# Designing a minibinder against an archaeal peptide deformylase

The target is peptide deformylase from an Altiarchaeales archaeon.

Target sequence: MHLINNKEYSKEDFEKRLRFETEPVKRVTPVLQQVAVDLLEEMYNLNAIGLAANQVGLRMRLCSIDPAFMQNKKMPVIMFNPEVVECGEEFFTSPEGCLSLPGLGLKVPRIRNVKVKFLGLDGKEYTIEDDNSLLSAVIQHEIDHLDGFLMTDRSLEKIEINYNTEV

Starting binder: MNLLEEIISTKDKDEKLSEGEFDALEFILKRSGGEELYEIIKKAKTAEEVLKYLREYVKENPNVKISDEGDLFFKK

A model of the two together, with the target as the first chain:
């Protein structure tokens, strides 16, 4: 897997590879299970708590997240076809970085509560609904990637990035 | 049956692979030195053609084995 970032890719190639709505998978096959495990391993190798498949050149609706990794715990969630099915109205400010935008940190407005439906690695449907602001922000960040959006579409208010906030 | 053959076995013979499915094949093959095989497979129009090209490649290259995980192994 090779991370798509704005330092190694031309503006044209970067936009082409990240600025599209990803196609949902029809079925979680054994090949897609292996690809999802490899995506999760790449996320950890990049020292990140979230990674979308299109950030590494996979044109499918898949992401991995693990907010617990900020505290050196591994509690990963693999999400095929993640979809926000309900959301609150309250926003909060999330300090975010992005692996595809190295060195950039932003204060990003995110919805505090989201209800997310997805297919797990076993191909079964799951729902996450949680008041955990970090989890909520990471999920929204990765779904944005899968929809062809970057955090720069939502904020231009810069911050100094600490190691623990990249996704 | 390896992971490459499994992706094909779940499809109708005339069905095309999605862009994401080709990306998965490319990733699996290229991580183990299978770039040549991927260049052959990506020319396929149908799932049956992908399987045909895969089997022909393995037949023509007796030093090549495919693991259960879909990795190509080249014997020297």
């Amino acid at each position: 897997m090779h991370l798509i970032n704005n330092k190694e890719y031309s503006k044209e190639d970067f936009e082409k590879r990240l600025r599209f709505e990803t196609e949902p998978v029809k079925r979680v096959t054994p090949v897609l299970q292996q690809v999802a495990v490899d995506l999760l391993e790449e996320m950890y190798n990049l020292n990140a708590i979230g990674l979308a498949a299109n950030q590494v050149g996979l044109r499918m609706r898949l992401c991995s997240i693990d907010p617990a990794f900020m505290q050196n715990k591994k509690m990963p969630v693999i999400m095929f076809n993640p979809e926000v099915v309900e959301c609150g109205e309250e926003f909060f400010t999330s300090p975010e970085g992005c692996l595809s935008l190295p060195g950039l940190g932003l204060k990003v407005p995110r919805i505090r509560n989201v209800k997310v439906k997805f297919l797990g690695l076993d191909g079964k449907e799951y729902t996450i609904e949680d008041d955990n602001s970090l989890l909520s922000a990471v999920i929204q960040h990765e779904i944005d990637h899968l929809d062809g959006f970057l955090m720069t579409d939502r904020s231009l208010e810069k911050i100094e990035i600490n190691y623990n906030t990249e996704v | 049956m390896n992971l490459l053959e499994e992706i094909i076995s779940t499809k109708d013979k005339d069905e095309k692979l999605s862009e994401g499915e080709f990306d998965a094949l490319e990733f699996i093959l290229k991580r183990s030195g299978g770039e040549e095989l991927y260049e052959i497979i990506k020319k396929a129009k149908t799932a049956e053609e992908v399987l045909k090209y895969l089997r022909e490649y393995v037949k023509e290259n007796p030093n090549v084995k495919i693991s259960d995980e879909g990795d190509l192994f080249f014997k020297k």

Every structure here is a model, and each call on whether a substitution helps or harms binding comes from computation, not measurement.

## Helix 2 and the loop before it

The first mutant puts glutamine in place of Glu15, histidine in place of Ser18 and phenylalanine in place of Gly20. The predicted effect is negative. The original residues only graze the target: Glu15 at Lys26, Ser18 at Glu23, and Gly20 at Arg59 and Met60. The mutant cannot be placed reliably. A ring may not fit where glycine sat, though any of the substitutions could be responsible.

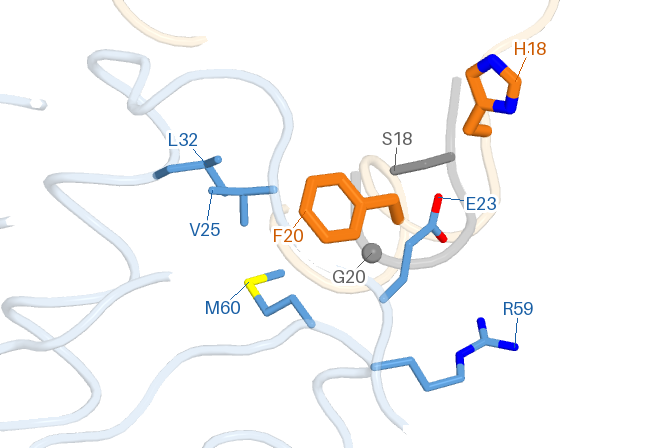
Phe20 and His18 in place of glycine and serine near the target's Glu23, Arg59 and Met60, with old side chains gray, new ones orange and target residues blue. The close-ups each come from a single predicted structure, whose polar contacts are dashed; the text follows the consensus of the predictions, so the two can differ.

Arginine in place of both Glu19 and Phe27 has a negative predicted effect. Glu19 forms a salt bridge with the target's Arg59, while Phe27 rests against its Met1 and Asp38. The mutant has no dependable binding mode, plausibly because it sets one positive charge against another and gives up an aromatic surface. The starting design remains the incumbent.

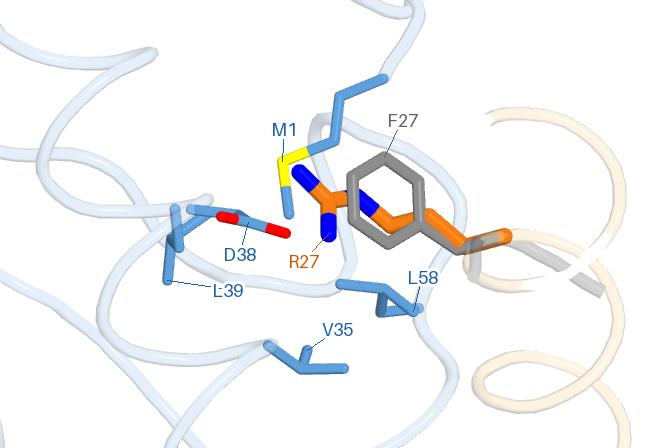
Arginine in place of Phe27, overlaid on the earlier pose near the target's Met1 and Asp38.

## Helix 1 and strand 2

With histidine in place of Ile7 and isoleucine in place of Phe73, the predicted effect is positive. His7, on helix 1, leans on the target's Val31 as isoleucine did, and strand residue 73 makes no lasting contact in either form. Elsewhere, the binder's Leu4 gains Val31, Phe27 reaches the target's Leu39 and Val56, and Glu6 loses Pro30. A shift in seating may explain the gain, and this mutant becomes the incumbent.

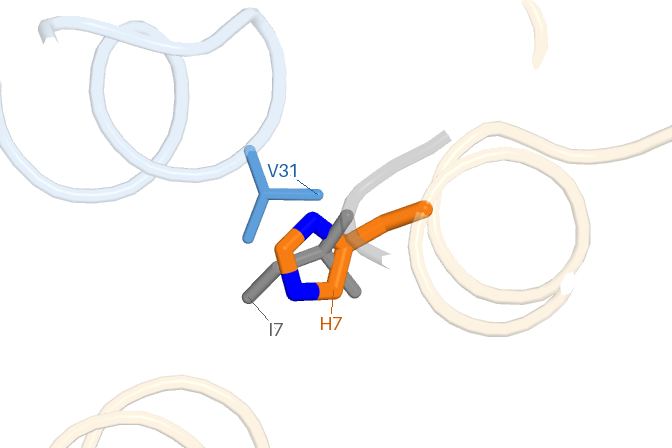
Histidine in place of Ile7 beside the target's Val31.

## The charged positions of helix 2

Next come asparagine in place of Asp23 and glutamate in place of Arg31, and the predicted effect is strongly negative. The binder's Asp23 lies against the target's Leu58 and Arg59, hydrogen bonding to the backbone of Arg59 and pairing with its charge. The binder's Arg31 touches the target's Asp38 and forms a salt bridge with Glu42. Both charge pairings are removed, and no trustworthy pose emerges.

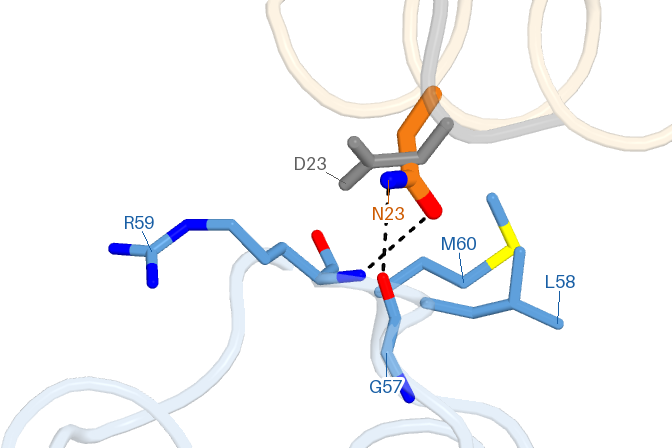
Asparagine in place of Asp23 near the target's Gly57, Leu58, Arg59 and Met60.

Leucine in place of Asp23, together with tyrosine in place of Arg31, also has a strongly negative predicted effect. Leucine can supply neither the side-chain hydrogen bond nor the charge that aspartate offers the target's Arg59, and tyrosine cannot form a salt bridge with Glu42. The binder's placement is again uncertain.

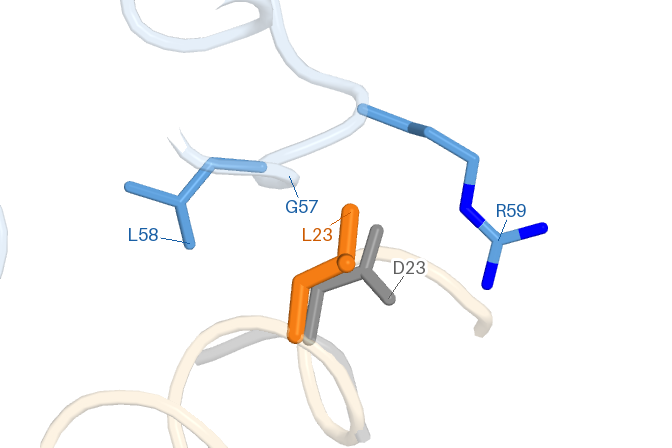
Leucine in place of Asp23, laid onto the earlier pose by the target's Gly57, Leu58 and Arg59.

For glutamate in place of Arg31 alone, the predicted effect is large and positive, making this the incumbent. Position 31 lets go of the target's Asp38 and Glu42, and Phe27 leaves Leu39 and Val56. Meanwhile, the binder's His7 gains a hydrogen bond to the target's Thr29 and nestles against Thr29 and Leu32. Arginine may have held the binder in a pose less suited to helix 1. This also points to Asn23 as the liability in the earlier pairing.

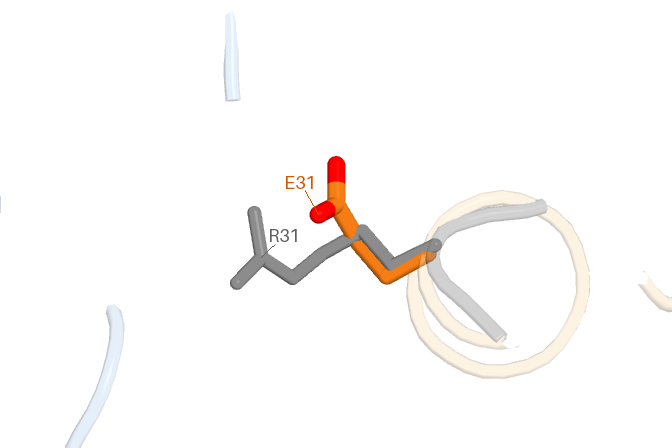
Glutamate in place of Arg31, with the old binder laid onto the new pose and no target residue near enough to draw.

## Both helices and the scaffold

Lysine in place of His7 and methionine in place of Phe27 give a sharply negative predicted effect. Histidine engages the target's Thr29, Val31 and Leu32, and phenylalanine its Met1. With both rings exchanged for flexible chains, the model finds no convincing pose. Flat, rigid groups may suit these sites better, but the substitutions cannot be judged separately.

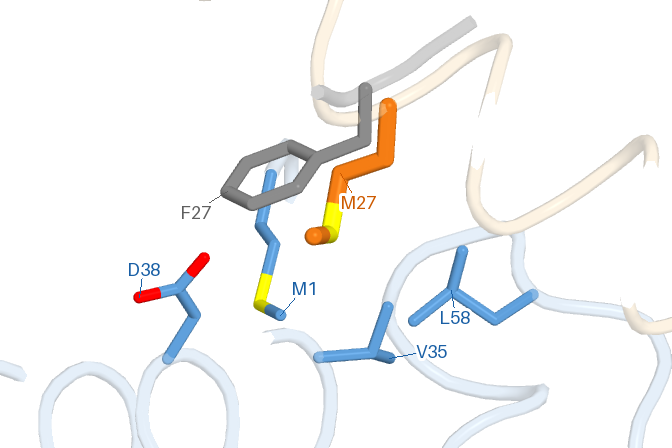
Methionine in place of Phe27 near the target's Met1, Val35, Asp38 and Leu58.

The predicted effect of lysine in place of Glu31, with leucine in place of the binder's Val58, is positive. Lys31 forms a salt bridge with the target's Asp38, where glutamate had no stable partner. The binder's residue 58, on helix 4, stays out of the interface. Unlike the earlier move from arginine, this step leaves the His7 contacts as they are. The salt bridge is a plausible benefit, though it is not isolated, and both substitutions are kept.

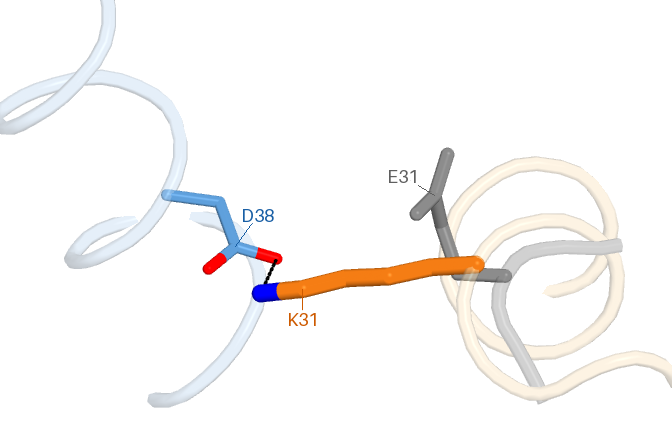
Lysine in place of Glu31 beside the target's Asp38.

## Around the target's Arg59 and Met60

Tested by itself, leucine in place of Asp23 has a strongly negative predicted effect. The hydrogen bond and salt bridge to the target's Arg59 become impossible, and the complex no longer models reliably. Although the target's Leu58 is adjacent, a greasy side chain apparently cannot compensate for those polar interactions.

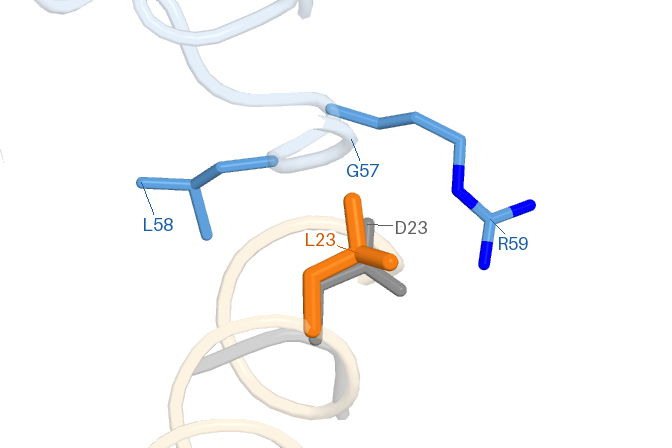
Leucine in place of Asp23, superimposed on the earlier pose near the target's Leu58 and Arg59.

Tyrosine in place of Glu19 comes with valine in place of Glu21, and the predicted effect is heavily negative. Tyr19 still lies against the target's Arg59 but has no salt bridge, and Val21 loses a faint contact with Met60. The binder's Thr10 also leaves the target's Arg27. New contacts, including a backbone hydrogen bond between the binder's Glu6 and Arg27, do not compensate. The lost charge pairing is a likely contributor.

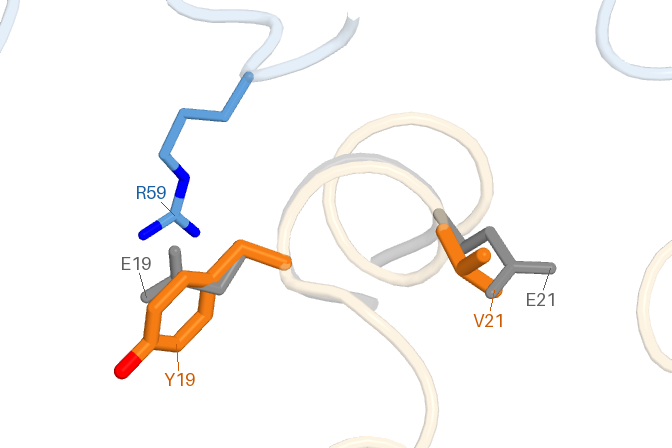
Tyr19 and Val21 in place of glutamates, with the target's Arg59.

A large negative effect is predicted for leucine in place of Gly20 and phenylalanine in place of Ala24. Both small residues skim the target's Leu58 and Met60, with Gly20 also near Arg59 and Ala24 near Leu32 and Val35. The bulkier mutant has no credible pose. Light contact need not mean spare room, since small residues may be what lets helix 2 approach so closely.

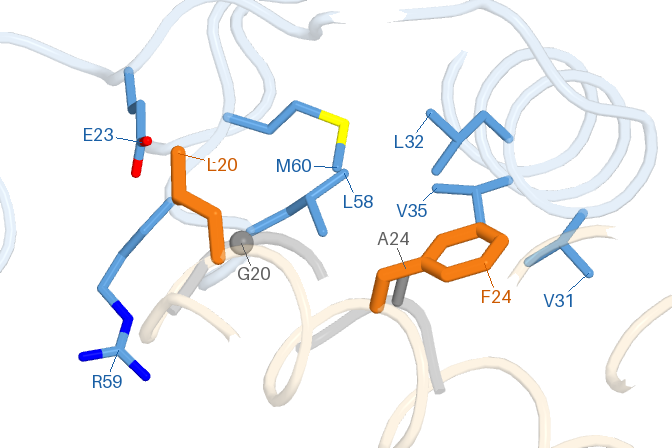
Leu20 and Phe24 in place of glycine and alanine, overlaid on the earlier pose near the target's Leu32, Val35, Leu58 and Met60.

## Around the target's Pro30 and Val31

Valine in place of Glu6 and glutamate in place of His7 produce a negative predicted effect. Val6 loses touch with the target's Pro30. Glu7 keeps the hydrogen bond to Thr29 and the contact with Val31 but misses Leu32, while the binder's Thr10 loses Arg27. Preserving the hydrogen bond seems insufficient when the surrounding packing thins.

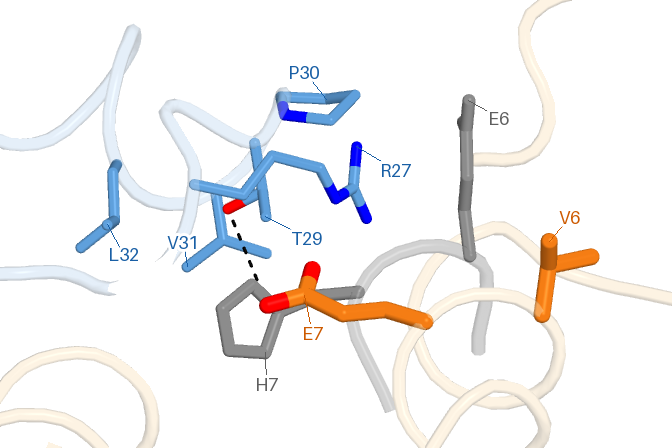
Glu7 and Val6 in place of histidine and glutamate, near the target's Thr29, Pro30, Val31 and Leu32.

When isoleucine in place of Leu3 accompanies glutamate in place of Asp23, the predicted effect is strongly negative. Ile3 adds the target's Val31 to its Pro30 contact. Glu23 on the binder keeps both polar links to Arg59 but loses Leu58. The binder's Phe27 gains the target's Val35, Leu39 and Val56, while His7 leaves Thr29 and Glu6 leaves Pro30. Glutamate's extra methylene may displace the binder at the expense of helix 1.

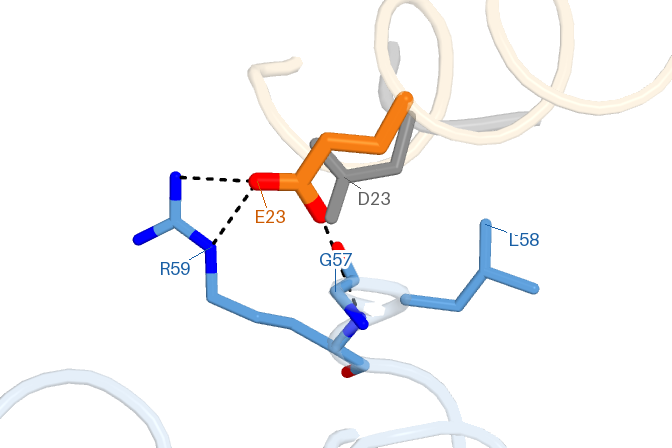
Glutamate in place of Asp23 near the target's Gly57, Leu58 and Arg59.

Isoleucine in place of Leu3 returns, now with phenylalanine in place of Leu25 and leucine in place of Ile28. Here the predicted effect is positive. All three new side chains reach the target's Val31, with Ile3 retaining Pro30 and Leu28 retaining Gln34 and Val35. The binder's Ala24 also meets Val35, and its Asp71 hydrogen bonds to Gln34. Fuller burial of the nonpolar Val31 probably helps, though no single substitution can take the credit. This is the new incumbent.

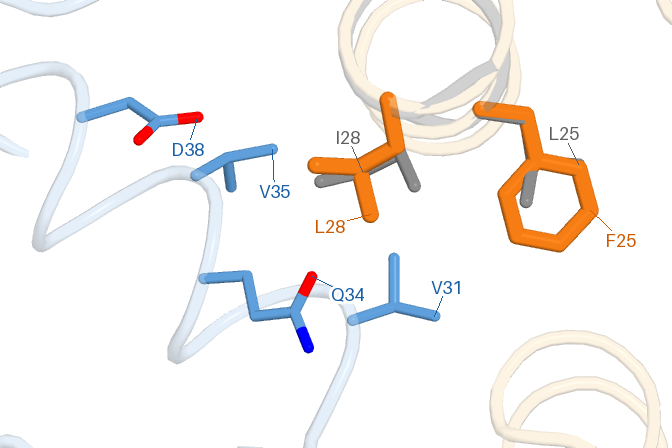
Leu28 and Phe25 in place of isoleucine and leucine, near the target's Val31, Gln34 and Val35.

## Along the contact face of helix 2

The predicted effect is strongly negative for arginine in place of Glu21 with leucine in place of Phe25. Glu21 only brushes the target's Met60, while Phe25 covers Val31, and the mutant lacks a reliable pose. Earlier designs tolerate Leu25, so suspicion falls on the long, positive arginine, although this pair does not settle it.

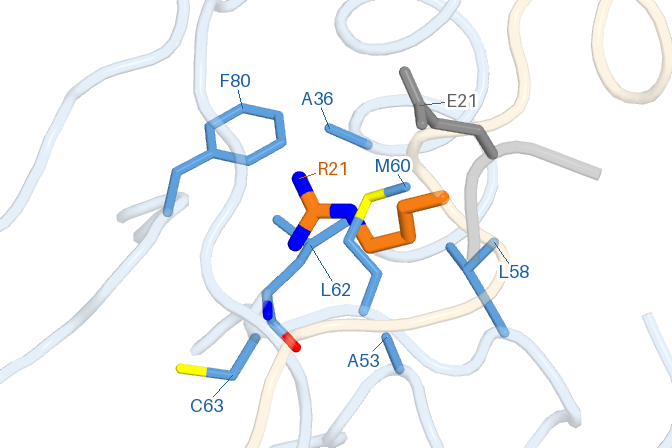
Arginine in place of Glu21, laid onto the earlier pose near the target's Leu58, Met60 and Leu62.

Valine in place of Ala24 is the only substitution in the next mutant, and its predicted effect is large and negative. Residue 24 switches from the target's Val35 to Leu32. The binder's Phe27 picks up Val35, but Phe25 loses Val31 and Leu28 loses Gln34. Even this modest added bulk appears to wedge the helix out of position.

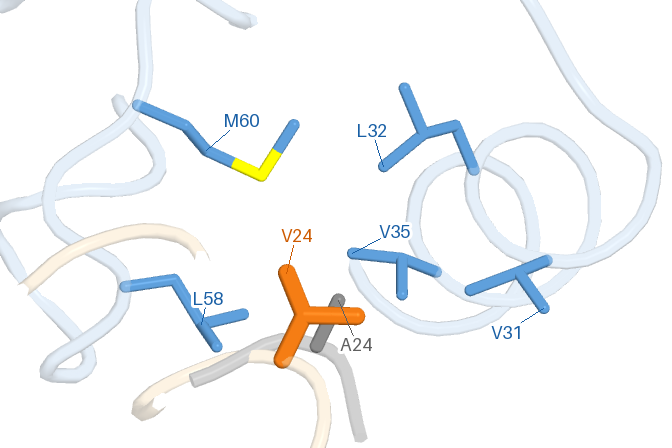
Valine in place of Ala24 among the target's Val31, Leu32, Val35, Leu58 and Met60.

Phenylalanine in place of Leu4 and tyrosine in place of Phe27 have a positive predicted effect. Phe4 sits firmly against the target's Val31, which leucine only grazed. Tyr27 keeps Met1 and adds packing and a hydrogen bond with the target's Asp38, consistent with a ring that now carries a hydroxyl. Ala24 loses its Val35 contact. Either substitution could drive the gain, and both enter the incumbent.

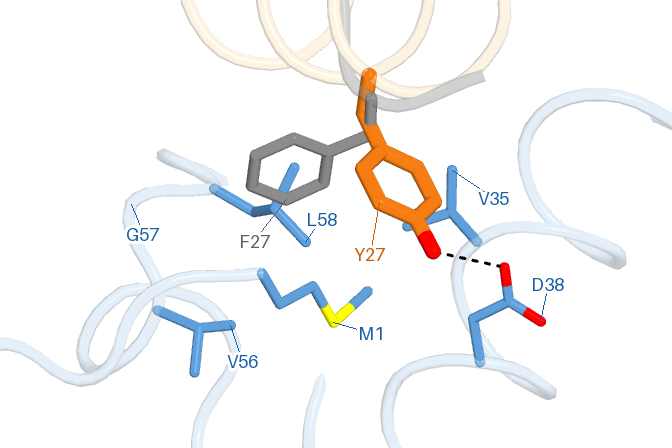
Tyrosine in place of Phe27 near the target's Met1, Val35 and Asp38.

Serine in place of Asp23 and glutamine in place of Phe25 bring a strongly negative predicted effect. Ser23 retains contact with the target's Leu58 and Arg59, including the hydrogen bond to the backbone, but lacks the salt bridge. Gln25 gives up Val31, and Tyr27 newly touches the target's Leu58. Lost charge and lost nonpolar cover may both contribute, and the incumbent stands.

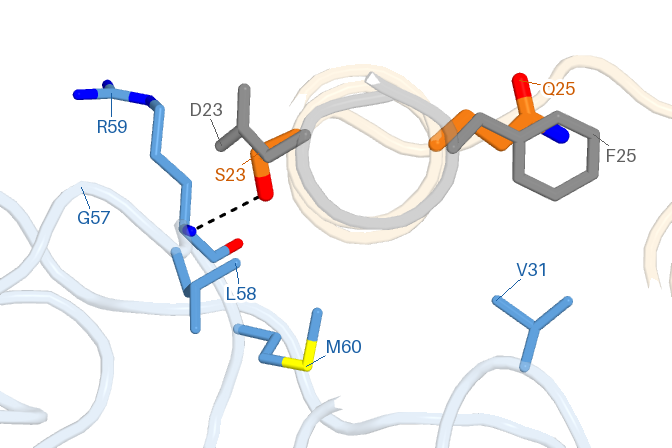
Ser23 and Gln25 in place of aspartate and phenylalanine, near the target's Val31, Leu58 and Arg59.

## What this target wants from a binder

The best design is the mutant that introduced Phe4 and Tyr27. It has a confidently modelled interface and a large predicted advantage over the start.

Final binder: MNIFEEHISTKDKDEKLSEGEFDAFEYLLKKSGGEELYEIIKKAKTAEEVLKYLREYLKENPNVKISDEGDLIFKK

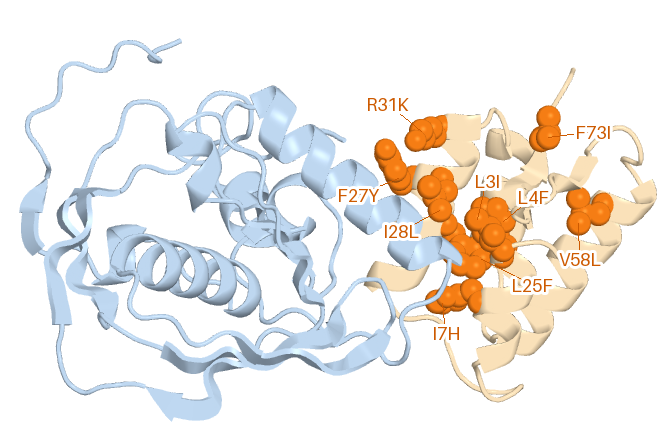
The final complex, with the target pale blue, the binder pale orange and side chains that differ from the start as orange spheres.

The predictions favor acidic side chains at binder positions 19 and 23, facing the target's Arg59. Aspartate at 23 has the firmest support, since every mutant that replaces it fares far worse, including the one with glutamate. Nearby, they favor keeping Ala24 small, and probably Gly20 too, whose backbone hydrogen bonds to that of Arg59 in the final model.

Around the target's Val31, the models prefer a hydrophobic cluster of Ile3, Phe4, Phe25 and Leu28, with His7 also supplying a hydrogen bond to Thr29. At the target's Asp38, they favor Tyr27 and Lys31. Most of these residues arrived in combination, so their individual worth is less certain.

The predictions argue against neutralizing or lengthening Asp23, adding bulk at 24 and using arginine at 31, despite its salt bridge. More tentatively, they discourage replacing Glu19 or Glu21, or trading the rings at 7 and 27 for flexible chains.